# Fitting a minibinder to the HMA domain of copper-transporting ATPase 1

The surface covered by this minibinder spanned a helix, the neighboring strands and their connecting loops on an HMA domain of rat copper-transporting ATPase 1. The binder lay across it with two helices.

Target sequence: GILELVVRGMTCASCVHKIESTLTKHKGIFYCSVALATNKAHIKYDPEIIGPRDIIHTIGNLGFEAS

Starting binder sequence: SKYLEIALPLNQAFIDWKYKYIERKIQERIKEEAKKKGGYLSDRERERIEEEVSYEKMAQLEPIMEIFHDIMMFLMMQ

Here is the predicted structure of the unmutated complex.
Amino acid sequence: GILELVVRGMTCASCVHKIESTLTKHKGIFYCSVALATNKAHIKYDPEIIGPRDIIHTIGNLGFEAS
Amino acid sequence: SKYLEIALPLNQAFIDWKYKYIERKIQERIKEEAKKKGGYLSDRERERIEEEVSYEKMAQLEPIMEIFHDIMMFLMMQ
């Protein structure tokens, strides 16, 4: 699956790294790329292992808001 | 795909490299600005520099990130 999210609350490279590093360690995430300037995250995932709801929840637990 | 086992650690290494690169540029800019002001920068000034350099460097790395994305897509399709 491919997911594009708007992520709010990111202010610097540390925020981006936290999201990218956490998501790429999650089982079922193949790829994660976060663009700071556009507030967008692009995630490729295995829908048999993880879903958009779980991905959004994970980002929320890091202190950011994804939709 | 057997290439997925290569792709996952490669992606993690790229993410870590990107962060280390940008962090180094932030620290270099902080040193430069502190020198101009006699050795002191407030927490607010440091935060501003971090934000500015983060945006600047993320934008400059966009072409490399696009190439890396293409490499990752090729690997995941094998």
């Amino acid at each position: 699956g491919i997911l594009e999210l708007v992520v709010r609350g990111m202010t610097c490279a540390s925020c981006v790294h936290k999201i990218e590093s956490t998501l790429t360690k999650h089982k079922g995430i193949f790829y994660c790329s976060v663009a700071l300037a556009t507030n967008k995250a692009h995630i490729k995932y295995d829908p048999e292992i993880i879903g958009p709801r779980d991905i959004i929840h994970t980002i929320g637990n890091l202190g950011f808001e994804a939709s | 795909s057997k290439y997925l086992e290569i792709a996952l650690p490669l992606n993690q290494a790229f993410i870590d490299w990107k962060y280390k690169y940008i962090e180094r540029k932030i620290q270099e800019r902080i040193k430069e600005e502190a020198k101009k002001k006699g050795g002191y920068l407030s927490d607010r000034e440091r935060e501003r520099i971090e934000e500015e350099v983060s945006y600047e460097k993320m934008a400059q790395l966009e072409p490399i990130m696009e190439i890396f994305h293409d490499i990752m897509m090729f690997l995941m399709m094998q």

The binder's first helix followed the target helix from A13 to T24 and reached strand residue F30. Its second helix ran from the target's T11 and C12 loop to Y31 and K44. All structures and binding outcomes described here were computed, and none was tested experimentally.

## Round 1: Y19S

Y19, in the binder's first helix, rested against target A13, S14 and H17. With serine there, the design ranked about level with the start, which remained the running best. S19 reached only H17, and binder D16 lost its hydrogen bond to that histidine. The aromatic ring apparently contributed little overall.

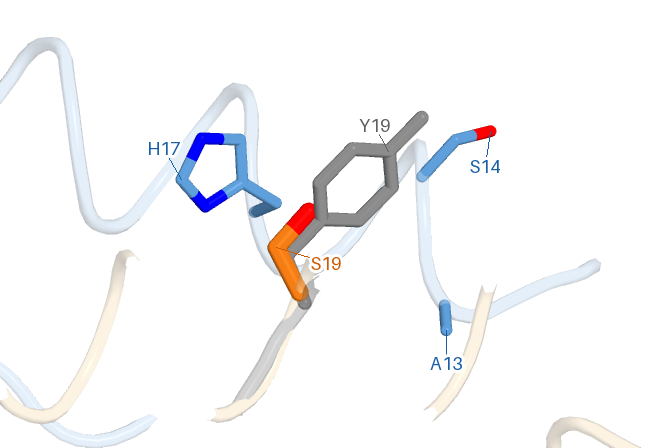
Y19S beside target A13, S14 and H17, with the old side chain gray, the new one orange and target residues blue. The close-ups each come from a single predicted structure, whose polar contacts are dashed; some don't hold up in repeat predictions, and the text doesn't count them.

## Round 2: L8I

Binder L8, which lay against target F30, became isoleucine. The design ranked far higher and became the running best. I8 still met F30, while binder M73 gained contact with target Y31 and binder Q12 shifted its hydrogen bond with target T24 to the backbone. Branching nearer the main chain may have seated both helices more favorably.

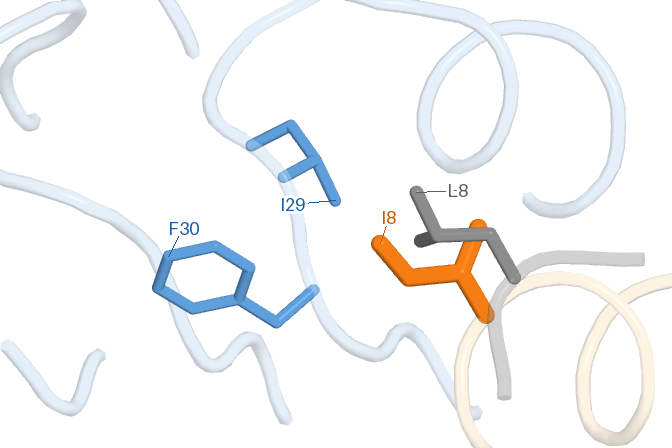
L8I beside target I29 and F30.

## Round 3: E23M

Methionine replaced E23, a first-helix residue with no lasting target contact. The change was predicted to improve binding and was carried forward. M23 only grazed target S14, so direct contacts hardly explained the gain.

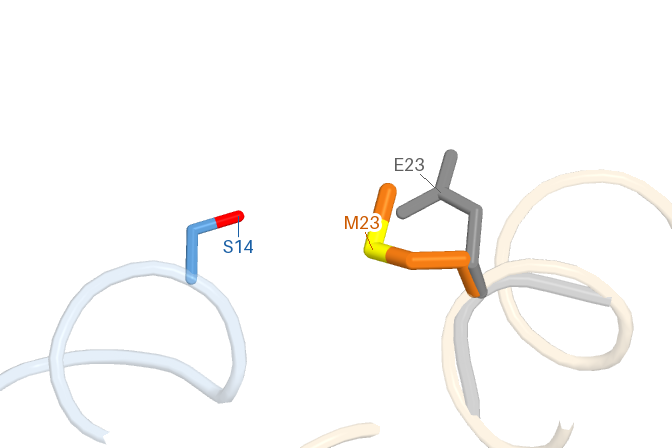
E23M near target S14.

## Round 4: Q12E and K18H

Binder Q12 hydrogen-bonded to the backbone of target T24, and binder K18 formed a salt bridge with target E20. Replacing them with glutamate and histidine made the modelled interaction much weaker, and the pair was dropped. E12 merely brushed T24, and H18 had no stable partner. Either lost interaction could have been responsible.

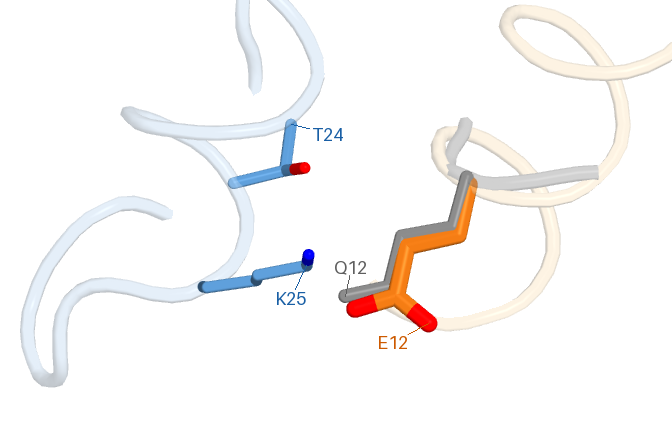
Q12E beside target T24 and K25.

## Round 5: K18R

Arginine took the place of binder K18, the partner of target E20. The ranking was essentially unchanged, and lysine stayed. R18 preserved the salt bridge, suggesting that either positive side chain could serve.

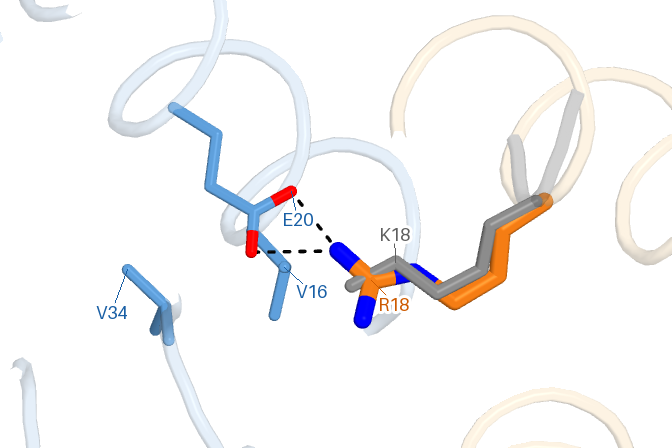
K18R with target V16, E20 and V34.

## Round 6: Q12Y

Binder Q12, bonded to the backbone of target T24, was changed to tyrosine. This variant came out far behind in the prediction and was set aside. Y12 leaned on target T24 and K25 without forming the hydrogen bond. Added bulk seemed a poor substitute for glutamine's well-placed amide.

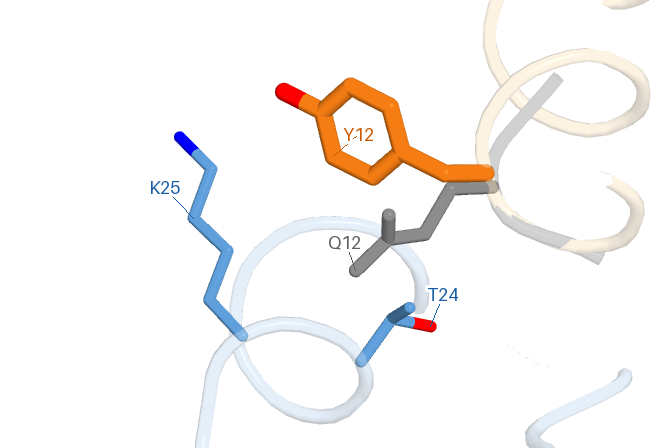
Q12Y beside target T24 and K25.

## Round 7: Q12T and S54Y

Threonine replaced binder Q12 opposite target T24, and tyrosine replaced second-helix S54, which sat against target C12 and A13 and hydrogen-bonded to the A13 backbone. The design ranked far lower and was discarded. It could not be placed reliably on the target, and the separate effects of the replacements were unresolved.

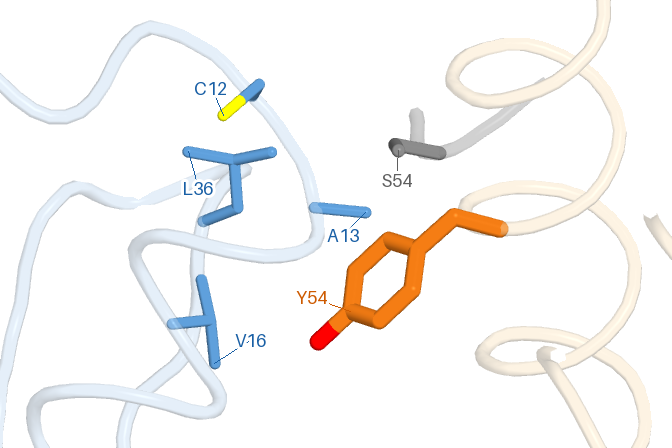
S54Y among target C12, A13, V16 and L36.

## Round 8: I15V

Binder I15, lying across E20 and T24 of the target helix, was shortened to valine. Predicted binding scarcely moved, so isoleucine was retained. V15 touched target E20 and S21, while binder Q12 settled against T24, perhaps compensating for the missing methyl group.

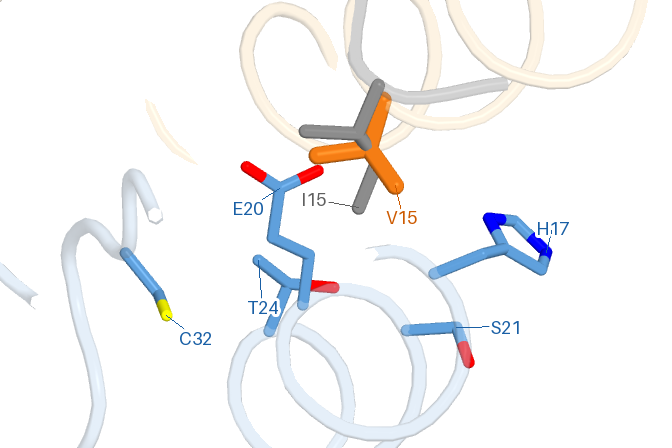
I15V near target E20, S21 and T24.

## Round 9: D16S and I22K

In the first helix, D16 skimmed target H17 and I22 contacted target A13. Serine and lysine at these respective positions were predicted to impair binding severely, and neither was kept. No dependable bound arrangement emerged. A charge beside nonpolar A13 was a plausible cause, although D16S could not be excluded.

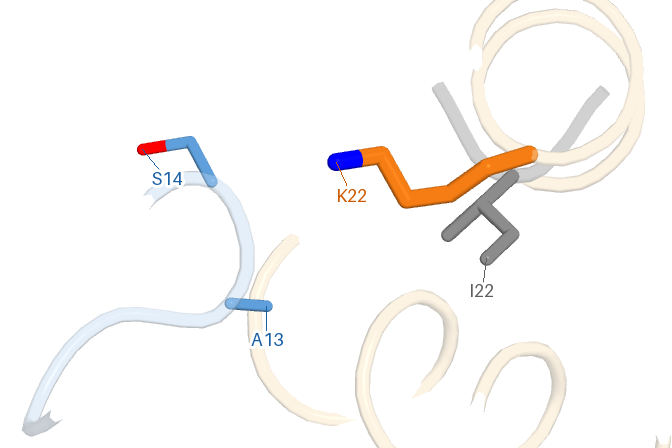
I22K beside target A13 and S14.

## Round 10: I15S

Serine was substituted for binder I15, the neighbor of target E20 and T24. The variant roughly matched the running best and did not displace it. S15 hydrogen-bonded to E20, binder D16 bonded to target H17, and binder Q12 rested on T24. These gains may have balanced the loss of hydrophobic surface.

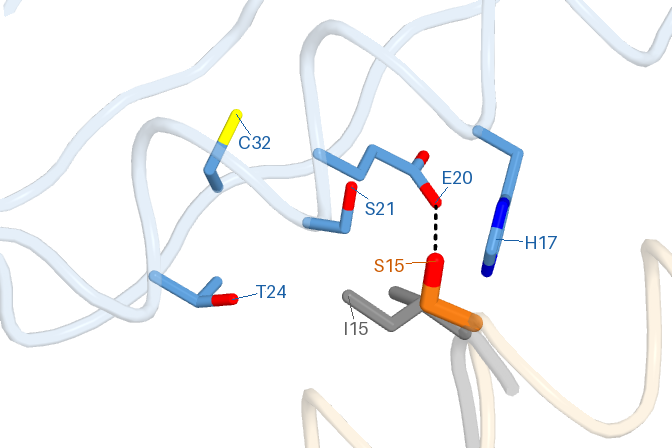
I15S with target H17, E20 and T24.

## Round 11: S54Y

Tyrosine at binder position 54 was now the only replacement, removing the serine that met target C12 and bonded to the A13 backbone. It ranked far lower and was rejected. The complex again had no trustworthy geometry, probably because the ring lacked room. This replacement alone could therefore account for round 7.

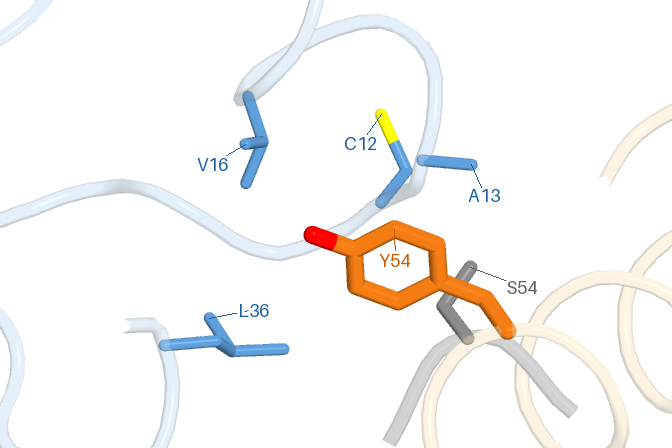
S54Y beside target C12, A13, V16 and L36.

## Round 12: E51W

E51, in the second helix, lay against target loop residue T11. With tryptophan there, the modelled interaction became much weaker, so glutamate stayed. W51 made only glancing contact with T11, suggesting that a large, rigid ring fitted this polar loop poorly.

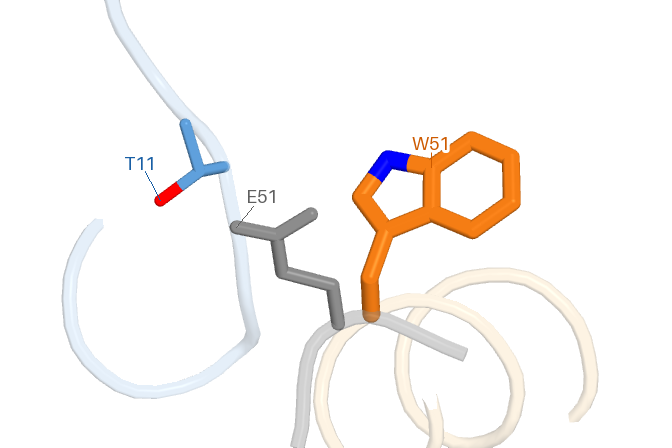
E51W next to target T11.

## Round 13: E5N and M77D

Binder E5 and M77, near opposite ends of the chain, had no consistent target contacts. Changed to asparagine and aspartate, they came out ahead in the prediction, and both entered the running best. D77 formed a salt bridge with target K44, whereas N5 remained unengaged. The new charge pair was the likelier explanation, but neither replacement was tested alone.

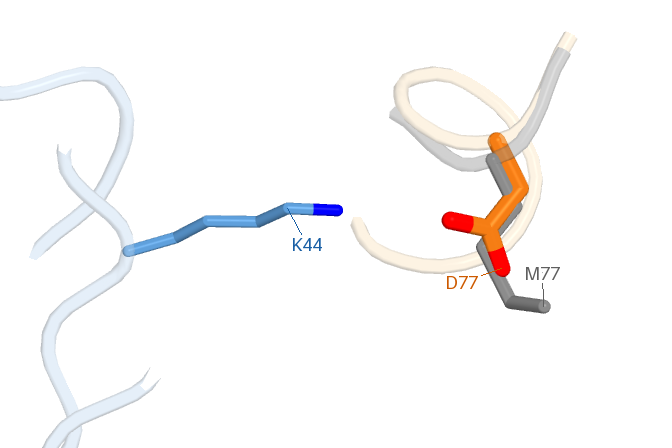
M77D beside target K44.

## Round 14: Y19L and M73F

Leucine replaced binder Y19, which covered target A13, S14 and H17, while phenylalanine replaced binder M73 against target Y31. The pair ranked far lower and was not adopted. L19 retained A13 and H17, and F73 reached target K44 as well as Y31.

Elsewhere, binder D16 gained a hydrogen bond to H17, but binder I8 left target F30, and binder N11 and Q12 lost their bonds to the target backbone at C32 and T24. Since position 19 had tolerated serine, the new ring may have displaced the first helix, though its effect was not isolated.

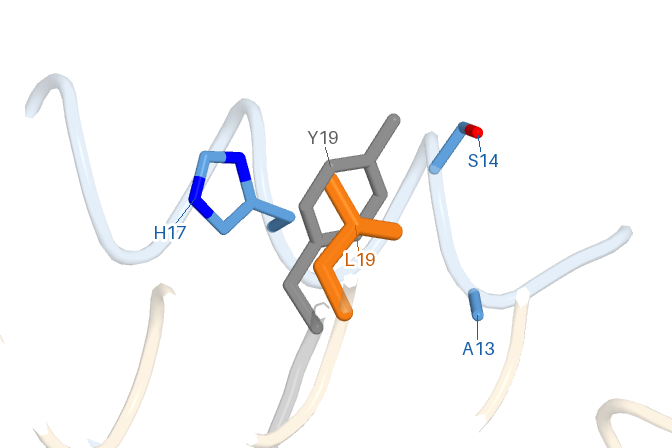
Y19L beside target A13, S14 and H17.

## Round 15: S54M

Binder S54, tucked against target C12 and A13, became methionine. Predicted binding was greatly impaired, and serine was kept. M54 touched target T11, C12, A13 and L36 but lacked the backbone hydrogen bond. Binder I22, E51 and Y55 also lost contact with target A13, T11 and A37, respectively. Like tyrosine, methionine probably wedged the surfaces apart.

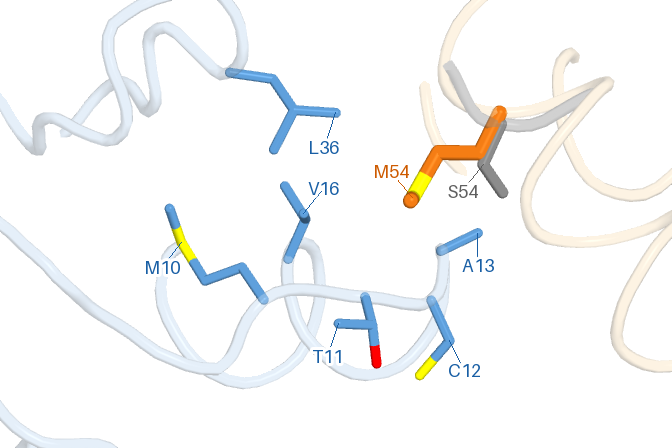
S54M among target T11, C12, A13 and L36.

## Round 16: I15S and Y55K

Serine at binder I15, opposite target E20 and T24, was combined with lysine at binder Y55, which covered target L36 and A37. The ranking held about steady, leaving the running best unchanged. The contacts from round 10 reappeared, and K55 kept L36 but not A37. Lysine's long hydrocarbon stem may have stood in for part of the ring.

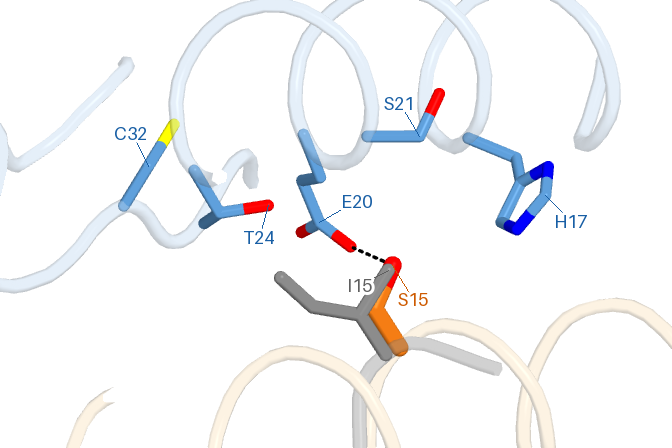
I15S near target H17, E20 and T24.

## Round 17: L4R and Y55V

Arginine replaced binder L4 against target F30, and valine replaced binder Y55 against target L36 and A37. The combination came out behind in the prediction and was dropped. R4 maintained contact with F30, but V55 scarcely reached L36. Valine may have been too short, although a cost from arginine remained possible.

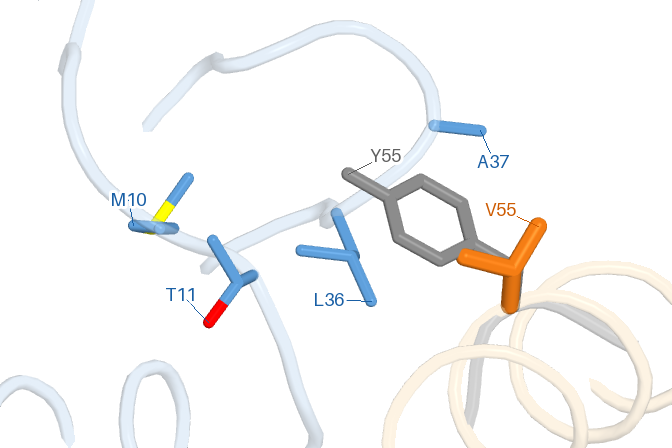
Y55V with target M10, T11, L36 and A37.

## The best design

The design from round 13 was best overall and ranked far higher than the start. It carried E5N, L8I, E23M and M77D.

Final binder sequence: SKYLNIAIPLNQAFIDWKYKYIMRKIQERIKEEAKKKGGYLSDRERERIEEEVSYEKMAQLEPIMEIFHDIMMFLMDQ

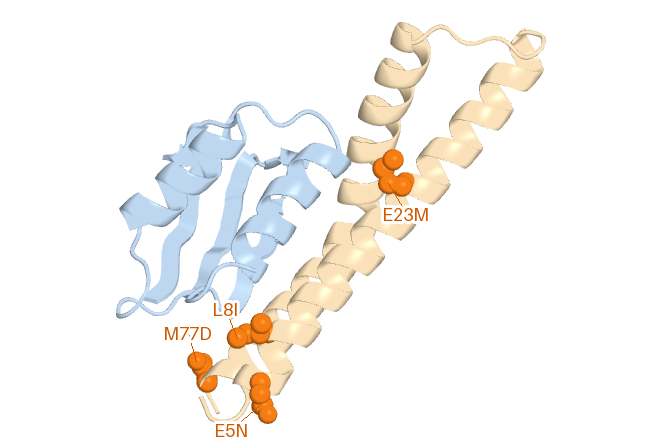
The final complex, with the target pale blue, the binder pale orange and side chains that differ from the start as orange spheres.

## What this target wants from a binder

At the target's strands, the predictions favored hydrophobic cover for F30 and Y31, supplied by binder L4, I8, M72, M73 and M76, with isoleucine much preferred to leucine at position 8. An aspartate at 77 facing target K44 probably helped. Methionine was favored over glutamate at binder position 23 for unclear reasons.

Hydrogen bonds to the target backbone appeared central, calling for glutamine at binder position 12 and a small serine at 54, alongside the unvaried N11. Either lysine or arginine at 18 suited target E20. Binder positions 15 and 19 tolerated smaller residues, while 55 seemed to need enough length to reach target L36.

The predictions disfavored bulky replacements at binder positions 51 and 54, beside the target's T11 to A13 segment, and the loss of glutamine at 12. Evidence from paired replacements also suggested avoiding lysine at 22 and phenylalanine at 73.